A tyrosine in a loop of ribosome-binding factor A marks the site on this Bacillota protein where a small helical binder is modelled to sit. All structures and all gains or losses in binding described here come from computation, with no experiment to confirm them.

Target sequence: MKKVRTDRISEEIKRELAQIVPGRIKDPRVTGLVSITAVEVTNDLSYAKVYVTRYGNQTQEEKDSLLKGLEKASGFIRGELGKNIKIRHVPQLLFTLDTSLEYGAKIDSLINKVKEPKDESNNGHSEDN

Starting binder: PEEALRRLERDLEEAIEEENVKLAKYLLNIIDNYLLANPDVSPEYRRFFRRIKRRYERLKRRQ

Predicted starting complex, target first:
């Protein structure tokens, strides 16, 4: 299996999960604006690591609850994937929270406010080029 | 989820105005997922998303 094919399969799984997870799971632990940030499949396609996030600030208990809901729904999610993706074996799903973007975005926002990085207070419409 | 989406849209506009590329990318990914899960959203919202995504792409190239 070439790297190009595994990248394509990862993208297909990501697109399908983006529809299934926020739209079709009825577990109350899987609520809010849940999104898929990345999918990494193993070379033999046995496993897919699924990175998820949810909009907003959450306690660790809420984050753990989201993961438990996704894990409980794993069989349903794999069934939905099998309907739409033309692969013989649907990989097992390993859900992981993607907290790096949430933390990084928060830090960058604070830094940008303190620095006030613009040349002028209202530089967005200045004509340089 | 509609109220959360409206807050997200406001945060995305602010992130772009503040030139916070990482936060804007994070928020856009959430909207992309929402649009995939909800094919029935209005054409007006899809046009809004396309416009703000173009603003983000321009901001990213400046950074």
């Amino acid at each position: 299996m070439k790297k190009v094919r595994t990248d394509r399969i990862s993208e297909e799984i990501k697109r399908e999960l983006a529809q299934i997870v926020p739209g079709r799971i009825k577990d109350p632990r899987v609520t809010g604006l849940v999104s898929i940030t990345a999918v990494e499949v193993t070379n033999d396609l046995s496993y897919a690591k699924v990175y998820v996030t949810r909009y907003g600030n959450q306690t660790q208990e809420e984050k753990d609850s989201l993961l438990k809901g996704l894990e409980k729904a794993s069989g349903f999610i794999r069934g939905e994937l099998g309907k739409n993706i033309k692969i013989r074996h649907v990989p097992q799903l390993l859900f992981t929270l993607d907290t790096s973007l949430e933390y990084g975005a928060k830090i960058d926002s604070l830094i940008n406010k303190v620095k006030e990085p613009k040349d002028e207070s209202n530089n967005g419409h200045s004509e340089d080029n | 989820p509609e109220e959360a989406l409206r807050r997200l849209e406001r945060d995305l506009e602010e992130a772009i105005e503040e030139e916070n590329v990482k936060l804007a990318k994070y928020l856009l990914n959430i909207i992309d997922n929402y649009l995939l899960a909800n094919p029935d959203v209005s054409p007006e919202y899809r046009r809004f998303f396309r416009r703000i995504k173009r603003r983000y792409e321009r901001l990213k190239r400046r950074q």

At the outset, the target's Tyr55 lies against binder Leu8, Leu27 and Ile30 and hydrogen bonds to binder Asp11. The binder's second helix also runs past target Thr53, Ser35 and Ile36, on strands, toward Ala18 and Gln19, on a helix. Each variant is compared with the template, the best design so far.

## Variant 1: positions 20 and 37

With aspartate in place of Asn20 and isoleucine in place of Ala37, predicted affinity is lower. In the template, Asn20 rests against target Asp108, and Ala37 against target Gln19 and Pro22. The variant cannot be placed reliably, so its contacts are unknown. Repulsion between aspartates or crowding by isoleucine could be responsible.

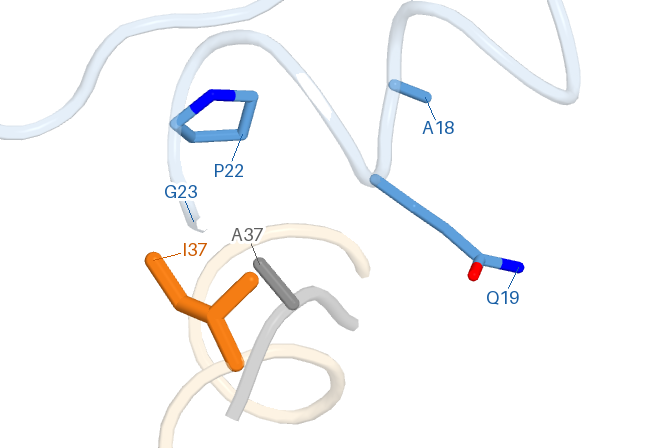
Isoleucine in place of Ala37 near target Gln19 and Pro22, with the old side chain gray, the new one orange and target residues blue. In every panel, a dashed line is a polar contact in that particular model; the description keeps to bonds found in a majority of the models.

## Variant 2: position 19

In silico, leucine in place of Glu19 leaves affinity about level with the template's. Neither side chain in this binder loop keeps hold of the target. The pose shifts and binder Arg7 and Leu8 gain contacts with target Tyr55, to no clear benefit.

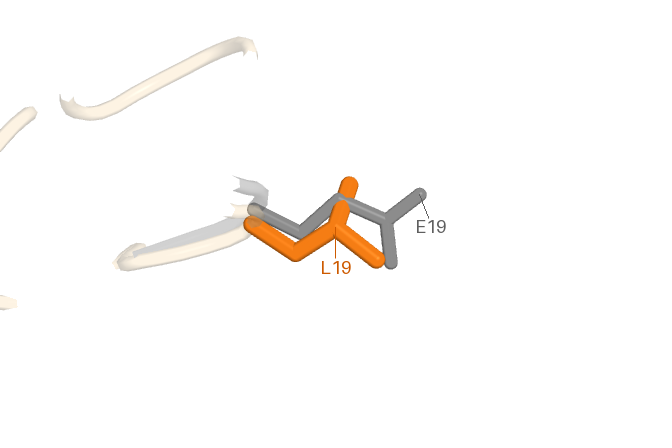
Leucine in place of Glu19, with the old binder laid onto the new pose and no target residue close enough to draw.

## Variant 3: position 17

The variant with glutamine in place of Glu17 looks, in the model, neither better nor worse than the template. This first-helix position makes no lasting target contact either way, so its charge seems unimportant.

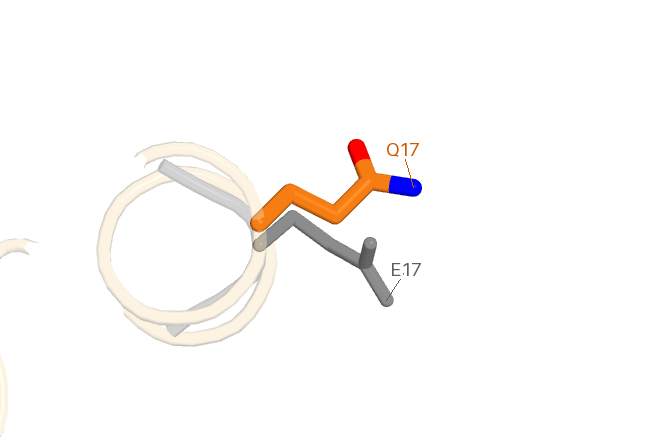
Glutamine in place of Glu17, with no target residue close enough to draw.

## Variant 4: positions 8 and 36

Relative to the template, a variant with methionine in place of Leu8 and phenylalanine in place of Leu36 is predicted to bind worse. Leu8 packs against target Leu33 and Tyr55, and Leu36 against target Ala18. No dependable pose emerges. Flexible methionine may fit its hydrophobic patch less well, or the ring may be too bulky.

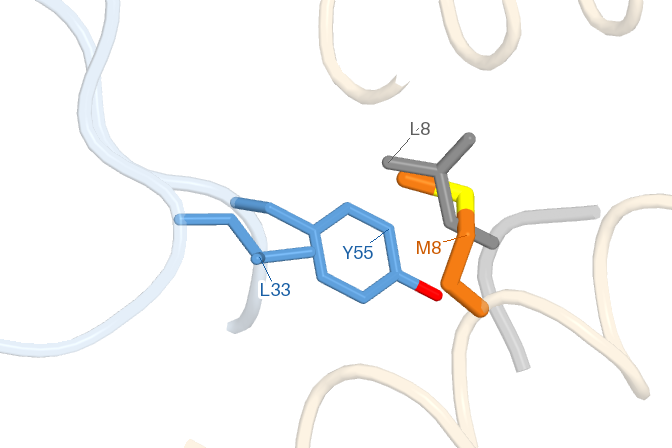
Methionine in place of Leu8, beside target Leu33 and Tyr55.

## Variant 5: position 4

Phenylalanine in place of Ala4 shows poorer computed binding. The alanine, on the first helix, touches target Leu33, whereas the variant finds no convincing position. A ring might seem a good partner for leucine, but this one probably lacks room.

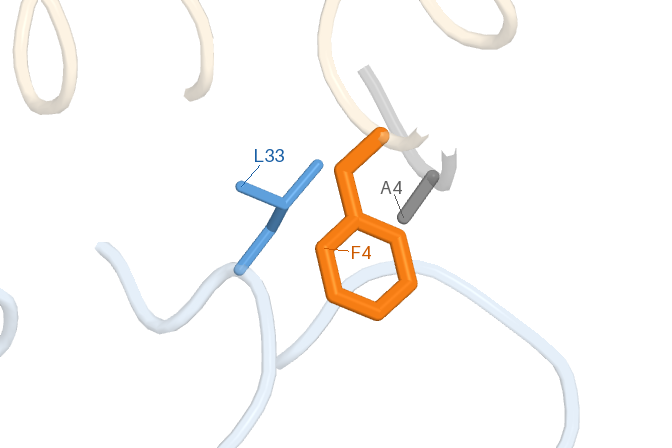
Phenylalanine in place of Ala4 near target Leu33, with the variant laid onto the earlier pose.

## Variant 6: positions 29 and 36

Glutamate in place of Asn29, with phenylalanine in place of Leu36, is predicted to make the binder hold the target less well. Asn29 hydrogen bonds to the backbone of target Ile36, and glutamate lacks its amide donor. The new pose is uncertain, and either that change or the ring replacing leucine beside target Ala18 could be at fault.

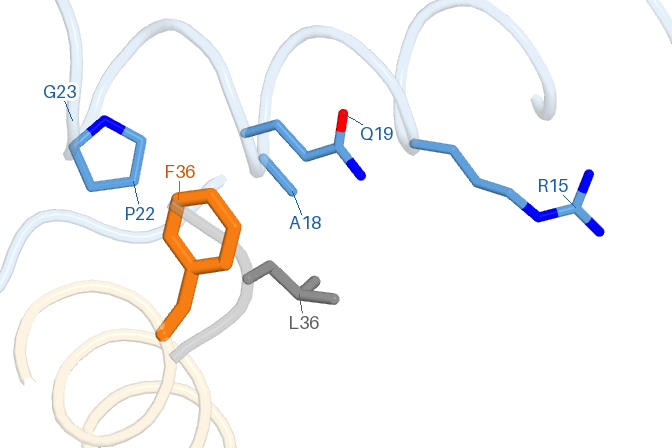
Phenylalanine in place of Leu36, near target Ala18 and Gln19.

## Variant 7: position 33

With leucine in place of Asn33, expected affinity is lower. This second-helix asparagine sits against target Ala18 and Ser35 and hydrogen bonds to the backbone of target Ile36. Leucine is similar in size but cannot make that bond, which may explain why no reliable pose is found.

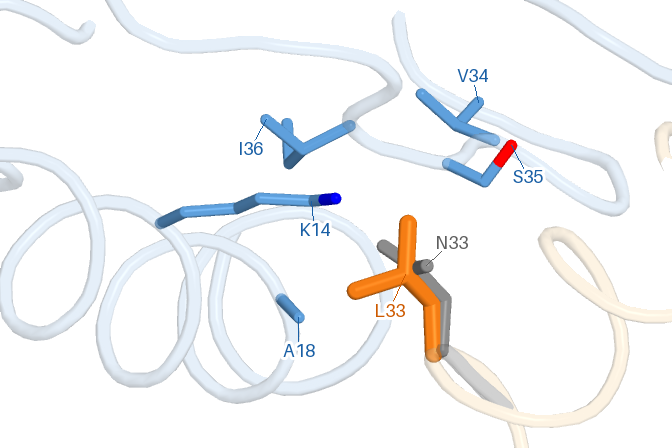
Leucine in place of Asn33 near target Ala18, Ser35 and Ile36, with the variant laid onto the earlier pose.

## Variant 8: position 36

In silico, affinity declines with tyrosine in place of Leu36. The leucine lies against target Ala18, while the variant has no trustworthy placement. This edit stands alone, so it suggests more directly than the phenylalanine pairs that a ring fits poorly against this target helix.

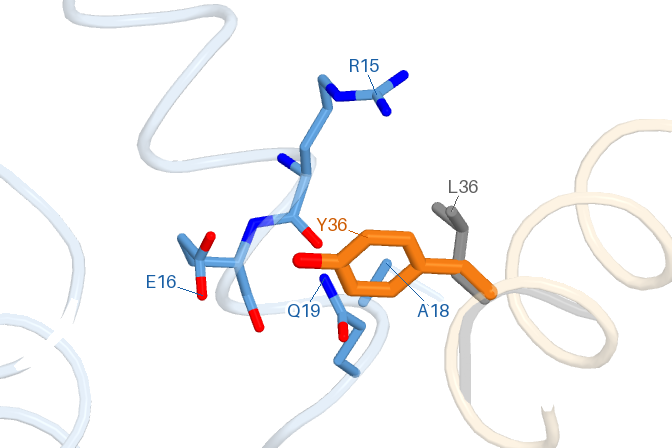
Tyrosine in place of Leu36 near target Ala18 and Gln19, with the variant laid onto the earlier pose.

## Variant 9: positions 4 and 33

The variant with glutamate in place of Ala4 and glutamine in place of Asn33 looks like a better binder in the model, and becomes the template. Glu4 still touches target Leu33, perhaps because a flexible chain can bend aside where a ring cannot. Gln33 keeps the asparagine's contacts, adds packing against target Ile36 and gains a hydrogen bond to target Ser35.

Elsewhere, binder Asn29 loses its hydrogen bond, while Arg7 and Leu8 gain contacts with target Tyr55, and Tyr34 meets target Leu33. The longer amide plausibly reaches the strand better, though neither edit can be credited alone.

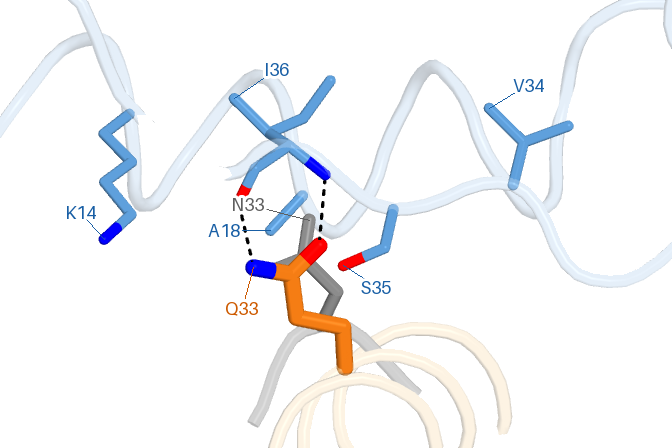
Glutamine in place of Asn33, beside target Ala18, Ser35 and Ile36.

## Variant 10: position 60

Relative to the template, arginine in place of Lys60 is expected to bind about the same, and is not kept. The edit preserves a positive charge on the third helix, where neither residue steadily engages the target.

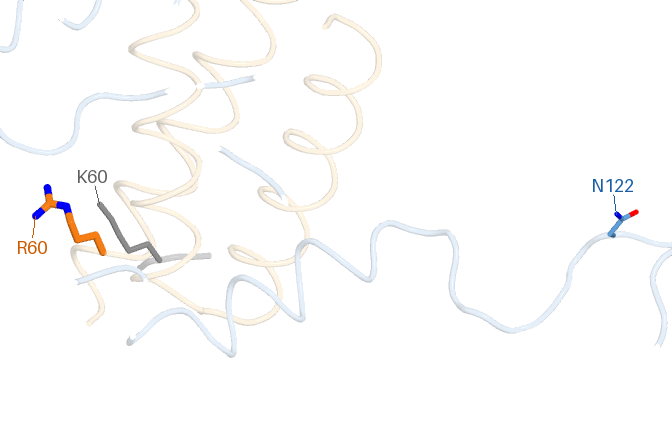
Arginine in place of Lys60, with target Asn122.

## Variant 11: position 23

Tyrosine in place of Leu23 shows better computed binding and enters the template. On the second helix, leucine only grazes target Ala105, whereas tyrosine packs against both Ala105 and Lys106. Its longer, flat side chain probably bridges a gap. Binder Asn20 and Tyr26 also gain hydrogen bonds, to the Ala105 backbone and to target Glu102 respectively, and binder Glu18 reaches target Lys113.

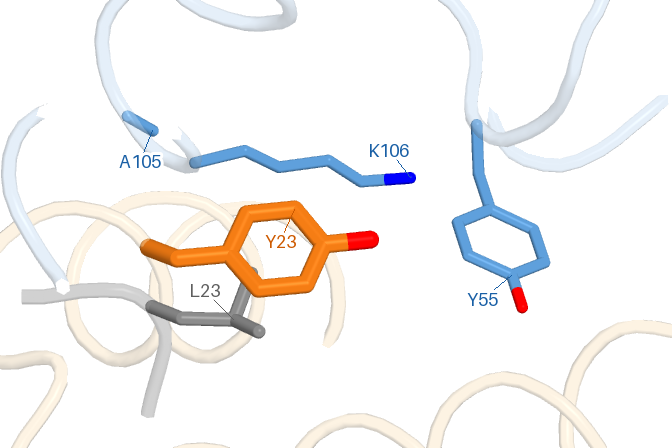
Tyrosine in place of Leu23, near target Tyr55, Ala105 and Lys106.

## Variant 12: positions 7 and 37

Serine in place of Arg7, with valine in place of Ala37, makes no clear difference to predicted binding, so the template stays. Serine retains arginine's packing against target Tyr55 and adds hydrogen bonding. Valine trades alanine's contact with target Pro22 for Gln19 and Gly23. Other contacts disappear, including that between binder Tyr23 and target Lys106, so gains and losses may cancel.

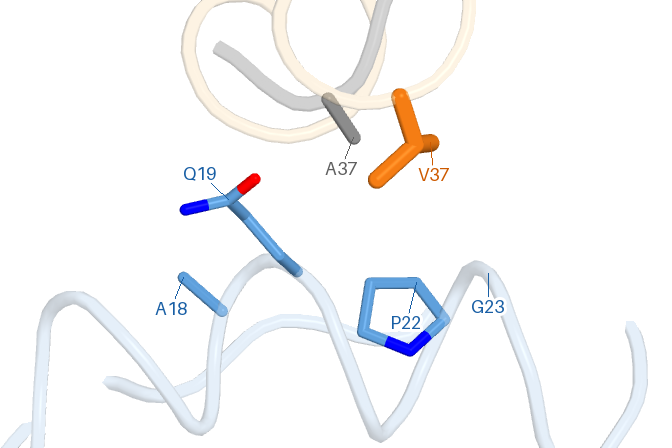
Valine in place of Ala37, near target Gln19, Pro22 and Gly23.

## Variant 13: positions 23 and 46

With leucine in place of Tyr23 and phenylalanine in place of Arg46, predicted affinity is lower. Position 46, on the third helix, has no steady target contact with either residue. Leucine gives up the packing against target Ala105 and Lys106, the pose shifts, and the hydrogen bonds that arrived with tyrosine vanish. This agrees with variant 11, although the second edit may contribute.

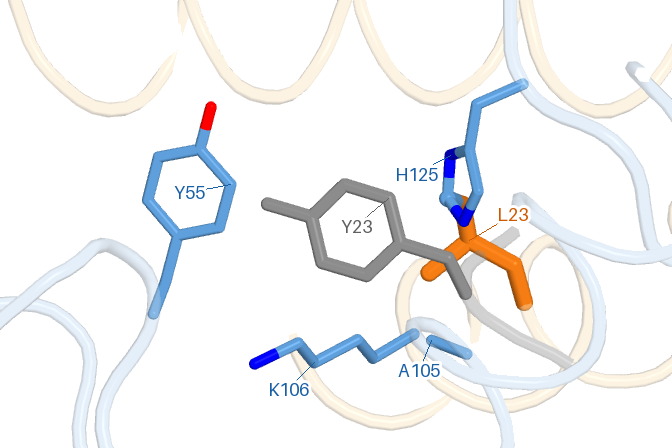
Leucine in place of Tyr23, near target Tyr55, Ala105 and Lys106.

## Variant 14: positions 22 and 31

In silico, affinity improves with leucine in place of Lys22 and methionine in place of Ile31, and both are carried forward. Neither second-helix position holds a target contact before or after. Binder Ala37 regains target Gln19, but Glu18, Asn20 and Tyr23 lose contacts. The contacts do not explain this gain.

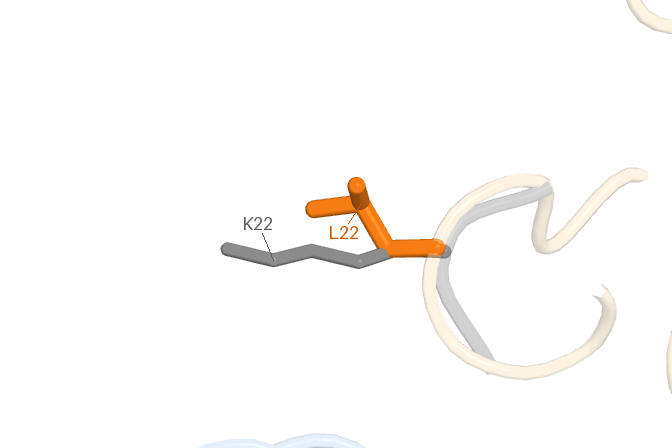
Leucine in place of Lys22, with the old binder laid onto the new pose and no target residue close enough to draw.

## Variant 15: position 1

The variant with serine in place of Pro1 looks like a worse binder in the model. Neither residue at the binder's tip steadily meets the target, so the interface offers no explanation.

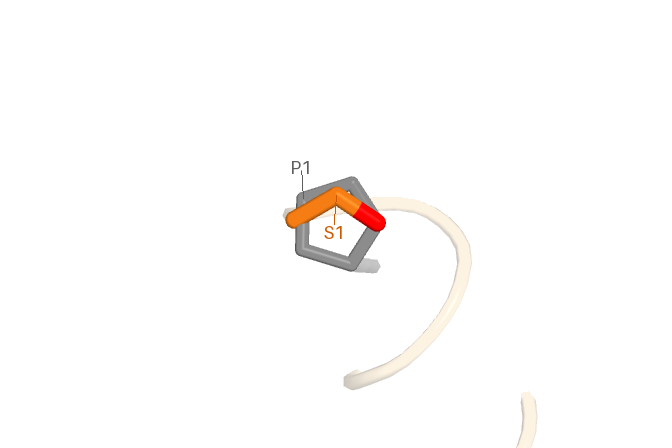
Serine in place of Pro1, with no target residue close enough to draw.

## Variant 16: position 36

Relative to the template, glycine in place of Leu36 is predicted to bind better, and is kept. By now the leucine has no lasting target contact, and glycine merely brushes target Gln19. Glycine usually destabilizes helices, but removing bulk here may let the partners settle together, consistent with the poorer results for rings.

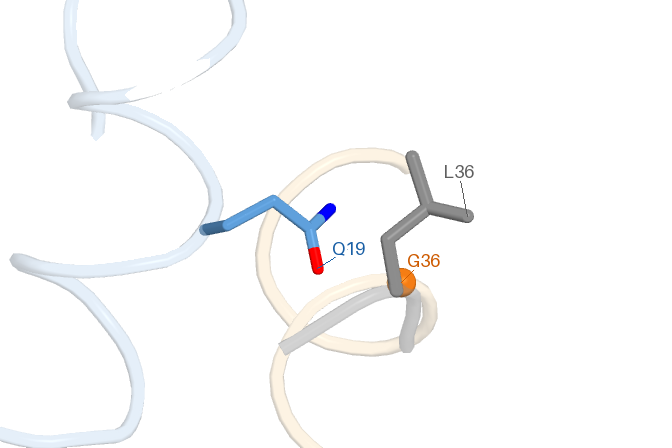
Glycine in place of Leu36, beside target Gln19.

## What the predictions favor

Variant 16 is the best design overall, with a confidently modelled interface and far better predicted binding than the start. It carries Glu4, Leu22, Tyr23, Met31, Gln33 and Gly36.

Final binder: PEEELRRLERDLEEAIEEENVLYAKYLLNIMDQYLGANPDVSPEYRRFFRRIKRRYERLKRRQ

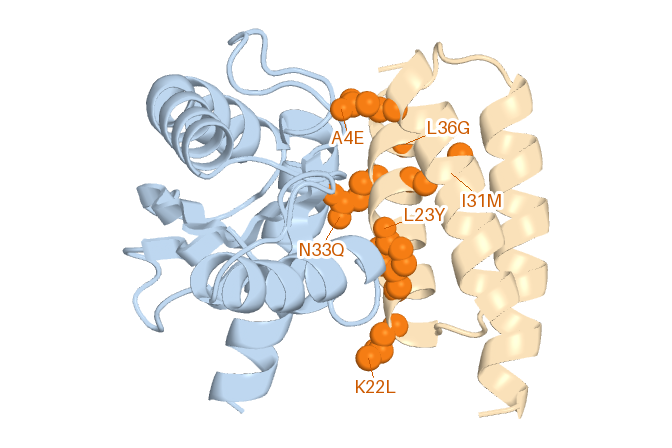
The final complex, with the target pale blue, the binder pale orange and side chains that differ from the start as orange spheres.

The predictions favor a hydrophobic face against target Leu33 and Tyr55, supplied chiefly by binder Leu8, Leu27 and Ile30, with Asp11 hydrogen bonding to Tyr55. Binder Tyr26 bonds to target Thr53 and packs against Leu101 and Glu102. These residues persist throughout, though none is tested alone.

The edits point to an amide at binder position 33, with glutamine reaching target Ser35 and the Ile36 backbone, and to tyrosine at 23, against target Ala105. Near target Gln19 and Pro22, small side chains appear best suited: glycine at 36, and alanine or valine at 37. The predictions argue against aromatic rings at binder positions 4 and 36, and against trading the hydrogen-bonding amide at 33 for leucine.